A helical minibinder against a Pelagibacter KH domain

The starting design is a 73-residue minibinder that lays its second and third helices against a KH type-2 domain-containing protein from an unclassified Candidatus Pelagibacter. The structures and binding outcomes described here come from computational prediction, not from measurement.

Target sequence: MSKSKFFAEITREAIFRFTNQEIPYQTNVITQKVIRTKSVKIYQNLVVKNKNQQRIIIGKSGKMLKLIGQYSRKQLEEILKSKVHLFLNVIVGN

Starting binder sequence: SEEEEEEEEEAERLLKEIEKLAREAIEASGDPDLAEFVRAGVERLANSEAEGEELLNQRYAMLNQLEDFLAEQ

Predicted complex (target, then binder):
């Protein structure tokens, strides 16, 4: 499994923890870019099936996406032993 | 209605704040890949067909990420 896919699976686990099982299995997490400077910047797209899933993943005041991102970032920091900045974008796929 | 007008005003305020923090984040990072990600995100938010609370939630999600990044600089 590539590093890109491994990072995506960490975020999928976070999605599983905060949403129902249907959403993690129907969400394609794609690591778009990894930039390693003094910190590690990771850019991921969360490609969801429809607008309803997008609304659930974002949540009221963006709080669901914030929880998902914070959980995934902390896991990535532990694995990489580095400061991580994780940027997530939720896109409806067709 | 007055509720819809207030939501539109808040959504516009959020977008302006996002644009401000986006510029700050790009400058702080010096990273062209961050600049591209943020510009694309802001454009999507500006062109979103979402209305009302859904639009606010989308804009808050982006604002939250920019605030978190800047707080950790």
């Amino acid at each position: 499994m590539s590093k890109s896919k491994f990072f995506a699976e960490i975020t999928r686990e976070a999605i599983f923890r905060f949403t129902n099982q249907e959403i993690p299995y129907q969400t394609n997490v794609i690591t778009q870019k990894v930039i390693r400077t003094k910190s590690v910047k990771i850019y991921q797209n969360l490609v969801v099936k429809n607008k309803n899933q997008q609304r659930i993943i974002i949540g009221k005041s963006g709080k669901m996406l914030k929880l998902i991102g914070q959980y995934s970032r902390k896991q990535l920091e532990e694995i990489l032993k580095s400061k991580v900045h994780l940027f997530l974008n939720v896109i409806v796929g067709n | 209605s007055e509720e819809e007008e207030e939501e539109e005003e808040e959504a516009e305020r959020l977008l302006k704040e996002i644009e401000k923090l986006a510029r700050e984040a790009i400058e702080a990072s010096g990273d062209p890949d961050l600049a591209e990600f943020v510009r694309a995100g802001v454009e999507r938010l500006a062109n979103s067909e979402a209305e009302g609370e859904e639009l606010l939630n989308q804009r808050y999600a982006m604002l939250n990420q920019l605030e978190d990044f800047l707080a950790e600089q």

Binder helix 2 lies across the target's strands, with Leu34 and Phe37 against target Phe87 and Asp33 paired with target Lys33. Helix 3 runs from the target's Arg55 and the loop around Ser61 to its Lys83 and His85. Each variant is made from, and compared with, the current lead, which is initially the starting design.

The first variant is p.Asn57Asp + p.Glu72Arg, both in helix 3. Asn57 touches target Lys60 and hydrogen-bonds to the backbone of target Ser61, while Glu72 forms a salt bridge with target Lys83. Predicted binding is improved, and both substitutions are carried forward in a new lead. Asp57 keeps the same contacts, now with a charge that complements the lysine. Arg72 forms a salt bridge with target Glu77 and hydrogen bonds with target Lys83, Val84 and His85, despite lying against the like-charged target Arg73. Binder Leu34 also gains a backbone hydrogen bond to target Tyr43. The arginine's network is a plausible source of the gain, but neither substitution is tested alone.

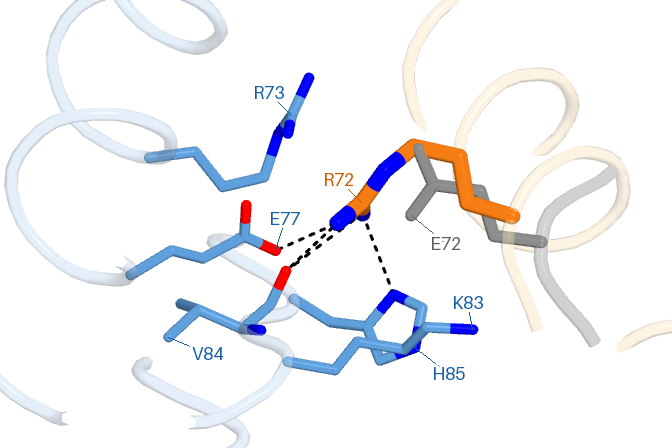
Position 72 in p.Glu72Arg, with the old side chain in gray, the new one in orange, and target Arg73, Glu77, Lys83, Val84 and His85 in blue. These views use one predicted model apiece and draw its polar contacts as dashes; the text follows the consensus of the predictions, so the two can differ.

In helix 2, p.Arg44Lys replaces an arginine that hydrogen-bonds to target Asn89. Predicted binding is unchanged, and the lead stands. Lysine keeps that bond and also reaches the backbone of target Val90, so either long, basic donor appears adequate.

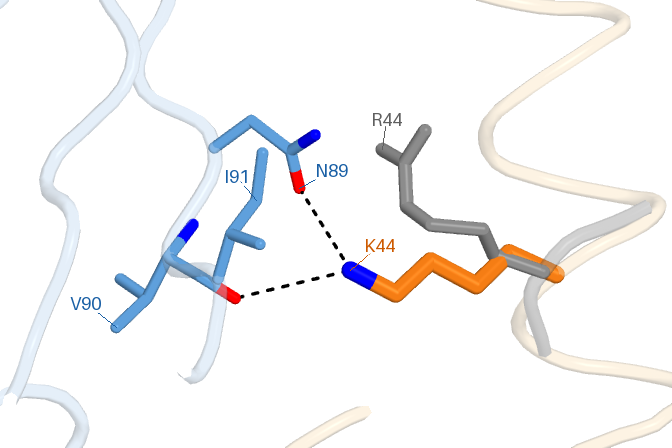
The p.Arg44Lys site with target Asn89, Val90 and Ile91.

The substitution p.Phe69Leu removes a helix 3 ring that rests against target Lys41, His85 and Phe87. The modelled interaction gets weaker. Leucine still meets the histidine and phenylalanine but loses the lysine, and added contact between binder Arg72 and target Lys83 does not compensate. A branched aliphatic group probably covers this strand surface less well than a broad ring.

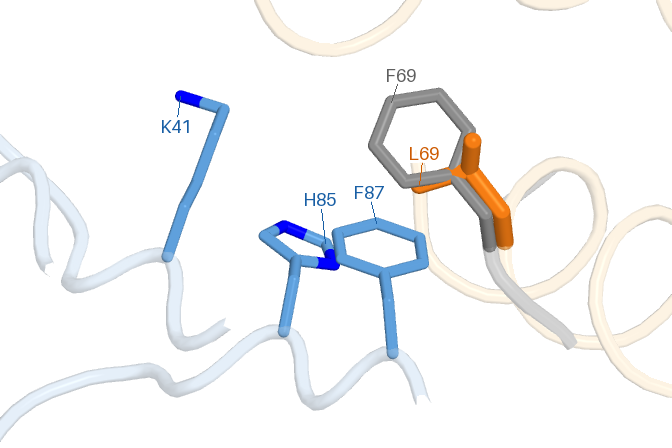
Target Lys41, His85 and Phe87 around p.Phe69Leu.

Ala61, in helix 3, only grazes target Ile58, Gly62 and Leu65, and p.Ala61Leu enlarges it. The predicted effect is negative. Leucine makes fuller contact with target Ile58 and Leu65, which would ordinarily look favorable. The contacts do not explain the loss, although crowding is one possibility.

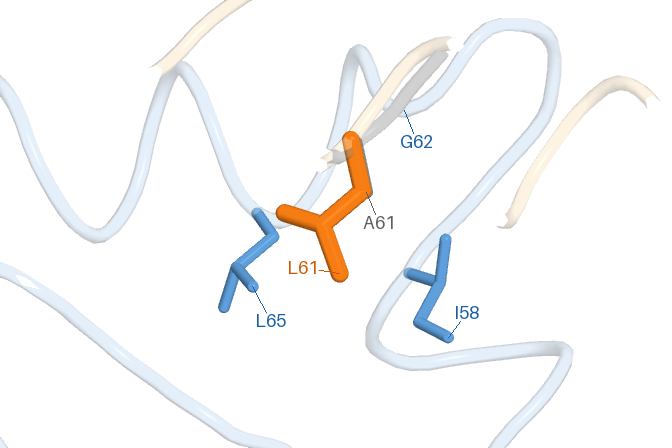
The p.Ala61Leu site beside target Ile58, Gly62 and Leu65.

With p.Glu53Lys, a helix 3 residue that forms a salt bridge with target Lys60 reverses its charge. Predicted binding stays about the same, and the lead keeps its glutamate. The new lysine has no persistent target contact. The lost ion pair seems to contribute little, as is common for pairs exposed to water.

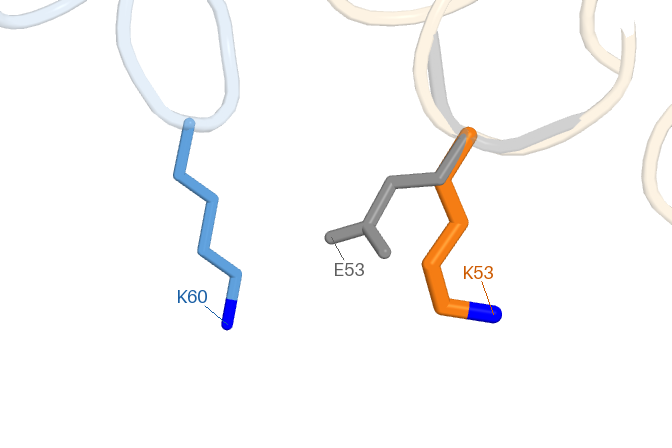
The p.Glu53Lys substitution and target Lys60.

The variant p.Phe69Gln puts an amide in place of the binder ring that meets target Lys41, His85 and Phe87. Predicted binding is greatly reduced. Glutamine hydrogen-bonds to the histidine and still touches the phenylalanine, but loses the lysine; binder Arg72 again settles against target Lys83. The larger loss than with leucine suggests that a hydrogen bond cannot replace nonpolar surface here.

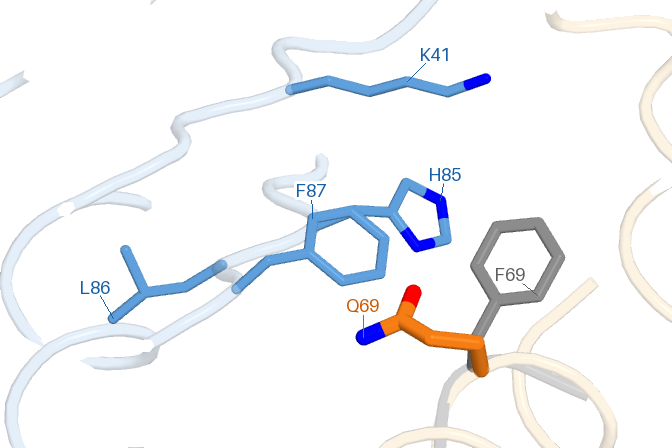
Target Lys41, His85, Leu86 and Phe87 around p.Phe69Gln.

At the same position, p.Phe69Tyr adds a hydroxyl to the ring lying on target Lys41, His85 and Phe87. The predicted effect is neutral, so phenylalanine stays. Tyrosine preserves all of these contacts. Together, the substitutions at position 69 point to the aromatic ring as the feature that matters.

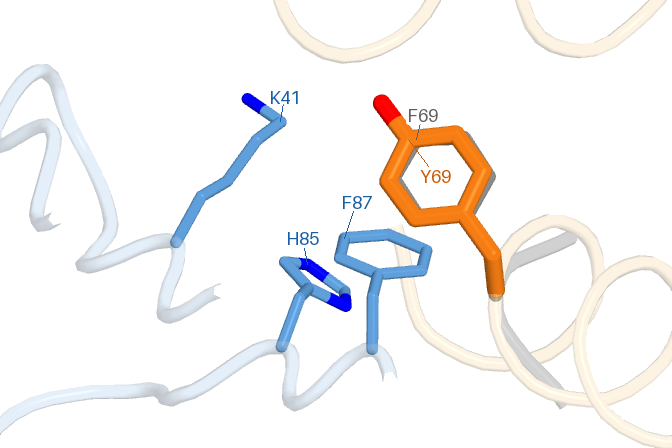
The p.Phe69Tyr site with target Lys41, His85 and Phe87.

In helix 3, p.Asn64Leu replaces a residue that hydrogen-bonds to the backbone of target Ser61. The modelled interaction holds at about the same strength, and the lead is retained. Leucine gives up the bond and leans on target Gly62 and Lys66, apparently an even trade of polar for nonpolar contact.

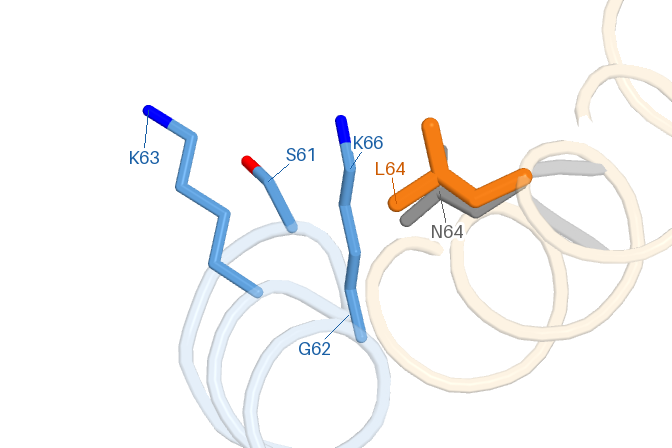
Target Ser61, Gly62, Lys63 and Lys66 near p.Asn64Leu.

Binder Glu54 lies against target Arg55 in a salt bridge, and p.Glu54Met removes its charge. Predicted binding is essentially unchanged, leaving the lead as it is. Methionine lies along target Gln54 and Arg55, where contact with their aliphatic portions may offset the missing ion pair.

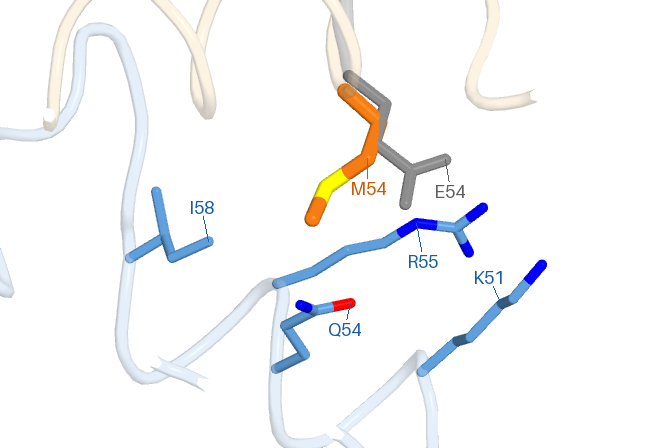
The p.Glu54Met site with target Lys51, Gln54, Arg55 and Ile58.

The variant p.Phe37Tyr + p.Gln65Lys alters both contacting helices. Phe37 sits against target Tyr43 and Phe87, and Gln65 hydrogen-bonds to the backbone of target Leu88. The predicted effect is strongly negative. The binder can no longer be placed reliably, so no new contacts can be described. The hydroxyl might fit poorly, or the lysine might disrupt backbone recognition, but their effects cannot be separated.

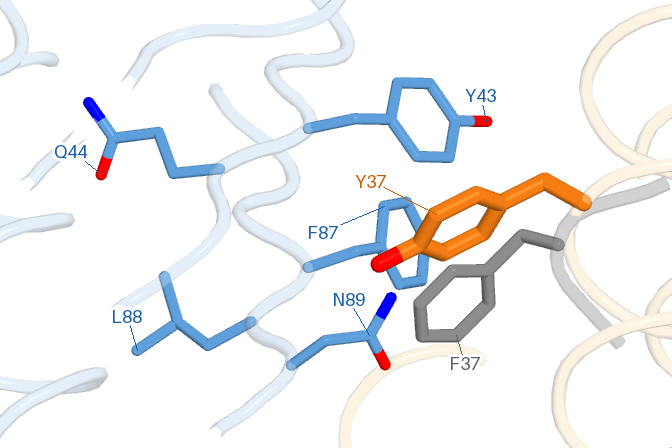
The p.Phe37Tyr site, with the variant overlaid on the current lead's pose, beside target Tyr43, Gln44, Phe87, Leu88 and Asn89.

At the binder's C-terminus, p.Gln73Arg changes a residue that only brushes target Lys83 and His85. Predicted binding shows no clear change, and the substitution is not kept. Arg73 of the binder makes a backbone hydrogen bond to target Lys83, which probably counts for little at a mobile chain end.

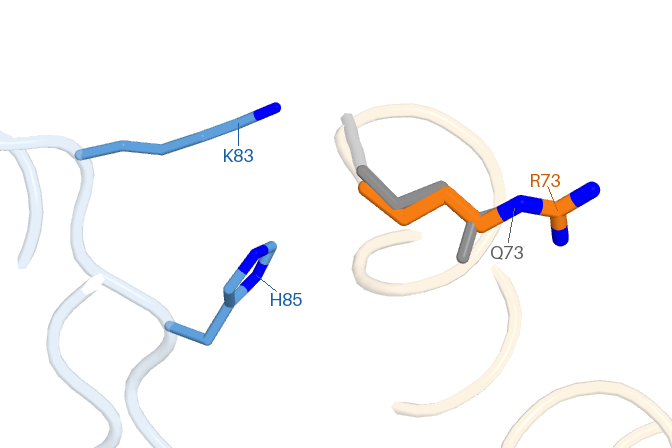
Target Lys83 and His85 beside p.Gln73Arg.

In p.Glu54Trp + p.Asn64Ser, the binder gives up the glutamate paired with target Arg55 and the asparagine bonded to the backbone of target Ser61. The modelled interaction is about as strong as before, and the lead stands. Tryptophan spreads over target Gln54, Arg55 and Ile58, serine scarcely reaches target Lys66, and binder Phe37 gains contact with target Leu88. Both positions again look tolerant, although a gain at one could mask a loss at the other.

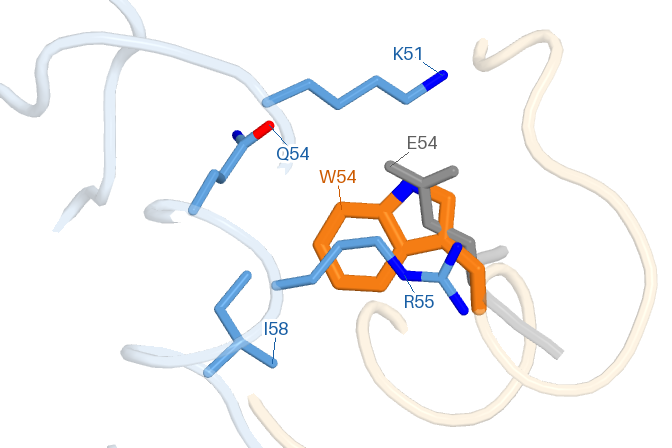
The p.Glu54Trp site with target Lys51, Gln54, Arg55 and Ile58.

The variant p.Phe37Leu + p.Arg44Lys changes the helix 2 residues that rest on target Tyr43 and Phe87 and bond to target Asn89, respectively. The modelled interaction gets much weaker. Leu37 touches target Lys33 and Tyr43 but not Phe87, and Lys44 hardly reaches target Asn89. Binder Leu34 loses its backbone bond to target Tyr43 and takes up contact with target Lys41, which binder Asp31 loses. Since p.Arg44Lys alone is neutral, removal of the ring is the likelier cause, though the substitutions may interact.

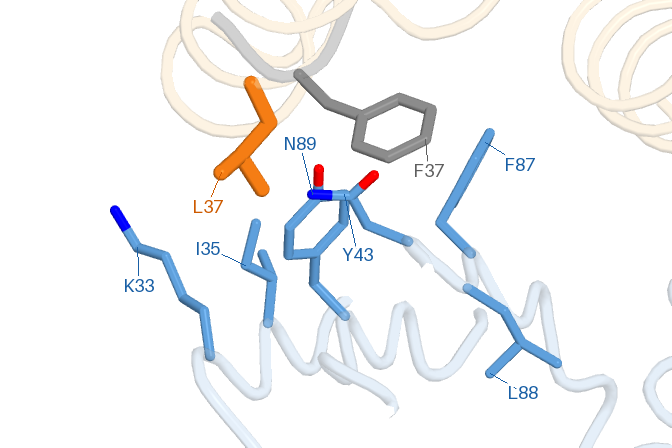
Target Lys33, Ile35, Tyr43, Phe87, Leu88 and Asn89 around p.Phe37Leu.

On its own, p.Phe37Ser puts a small polar group in place of the binder ring that meets target Tyr43 and Phe87. Predicted binding is reduced. Serine hydrogen-bonds to target Lys33 and touches the tyrosine, but no longer reaches the phenylalanine. Binder Asp31 again loses contact with target Lys41, and Leu34 its backbone bond. The ring therefore seems to help seat the neighboring stretch of the binder as well.

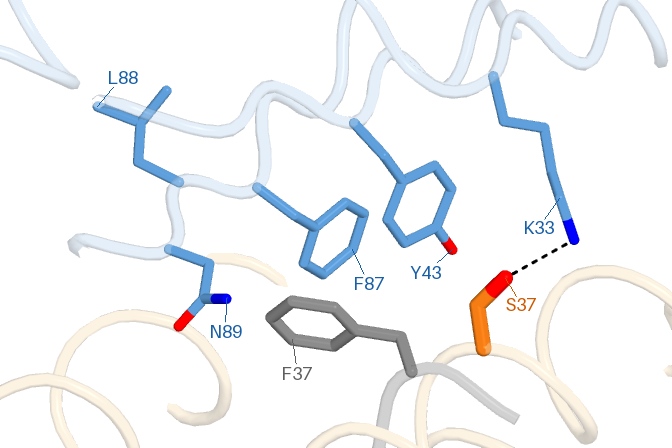
The p.Phe37Ser site with target Lys33, Tyr43, Phe87, Leu88 and Asn89.

The substitution p.Gly41Gln adds a side chain at a helix 2 position with no lasting target contact. The predicted effect is positive, and this variant becomes the current lead. Glutamine only skims target Asn89, while binder Glu36 gains a salt bridge with target Lys33. Direct contact explains little; replacing a flexible glycine with a helix-favoring residue may instead steady the helix.

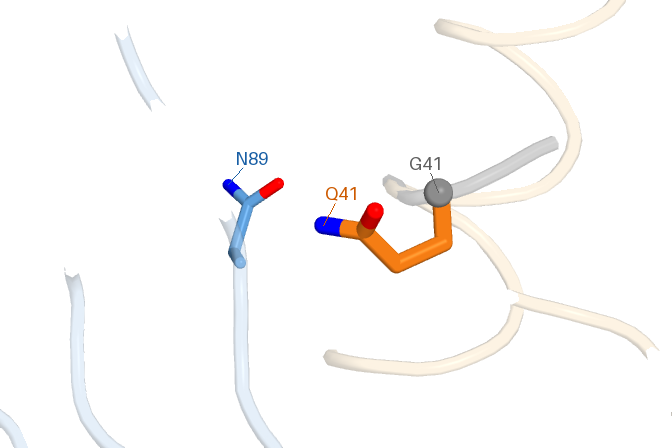
The p.Gly41Gln substitution and target Asn89.

Binder Leu34 rests on target Phe87 and makes a backbone hydrogen bond to target Tyr43; p.Leu34Trp makes it bulkier. The modelled interaction gets weaker. Tryptophan contacts target Lys41 and Phe87, and binder Gln65 also reaches that phenylalanine. However, the backbone bond disappears, along with the salt bridges from binder Asp31 to target Lys41 and binder Glu36 to target Lys33. The large ring probably displaces this end of helix 2.

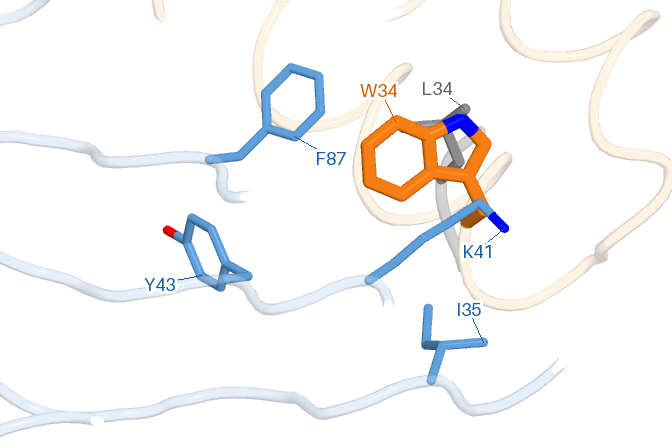
Target Ile35, Lys41, Tyr43 and Phe87 around p.Leu34Trp.

The best design overall is p.Gly41Gln + p.Asn57Asp + p.Glu72Arg. Its predicted binding is greatly improved over the starting design, and its interface is modelled with confidence.

Final binder sequence: SEEEEEEEEEAERLLKEIEKLAREAIEASGDPDLAEFVRAQVERLANSEAEGEELLDQRYAMLNQLEDFLARQ

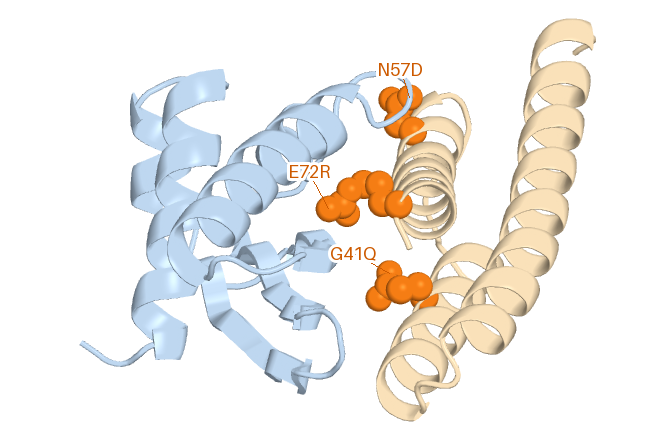
The final complex, with the target in pale blue, the binder in pale orange, and side chains that differ from the start as orange spheres.

The predictions favor a binder that covers the target's strand surface around Phe87 with phenylalanine at 37, phenylalanine or tyrosine at 69, and leucine rather than tryptophan at 34. Around this core, the best design has acidic residues at 31, 33 and 36 facing target Lys41 and Lys33, a basic donor at 44 for target Asn89, and Gln65 bonded to the target backbone, although several of these are not tested individually. Asp57 and Arg72 are favored as a pair, and glutamine is favored over glycine at 41. Binder positions 53, 54, 64 and 73 tolerate the changes tried without benefit. The predictions argue against removing the ring at 37 or 69, adding bulk at 34 or 61, and combining Tyr37 with Lys65.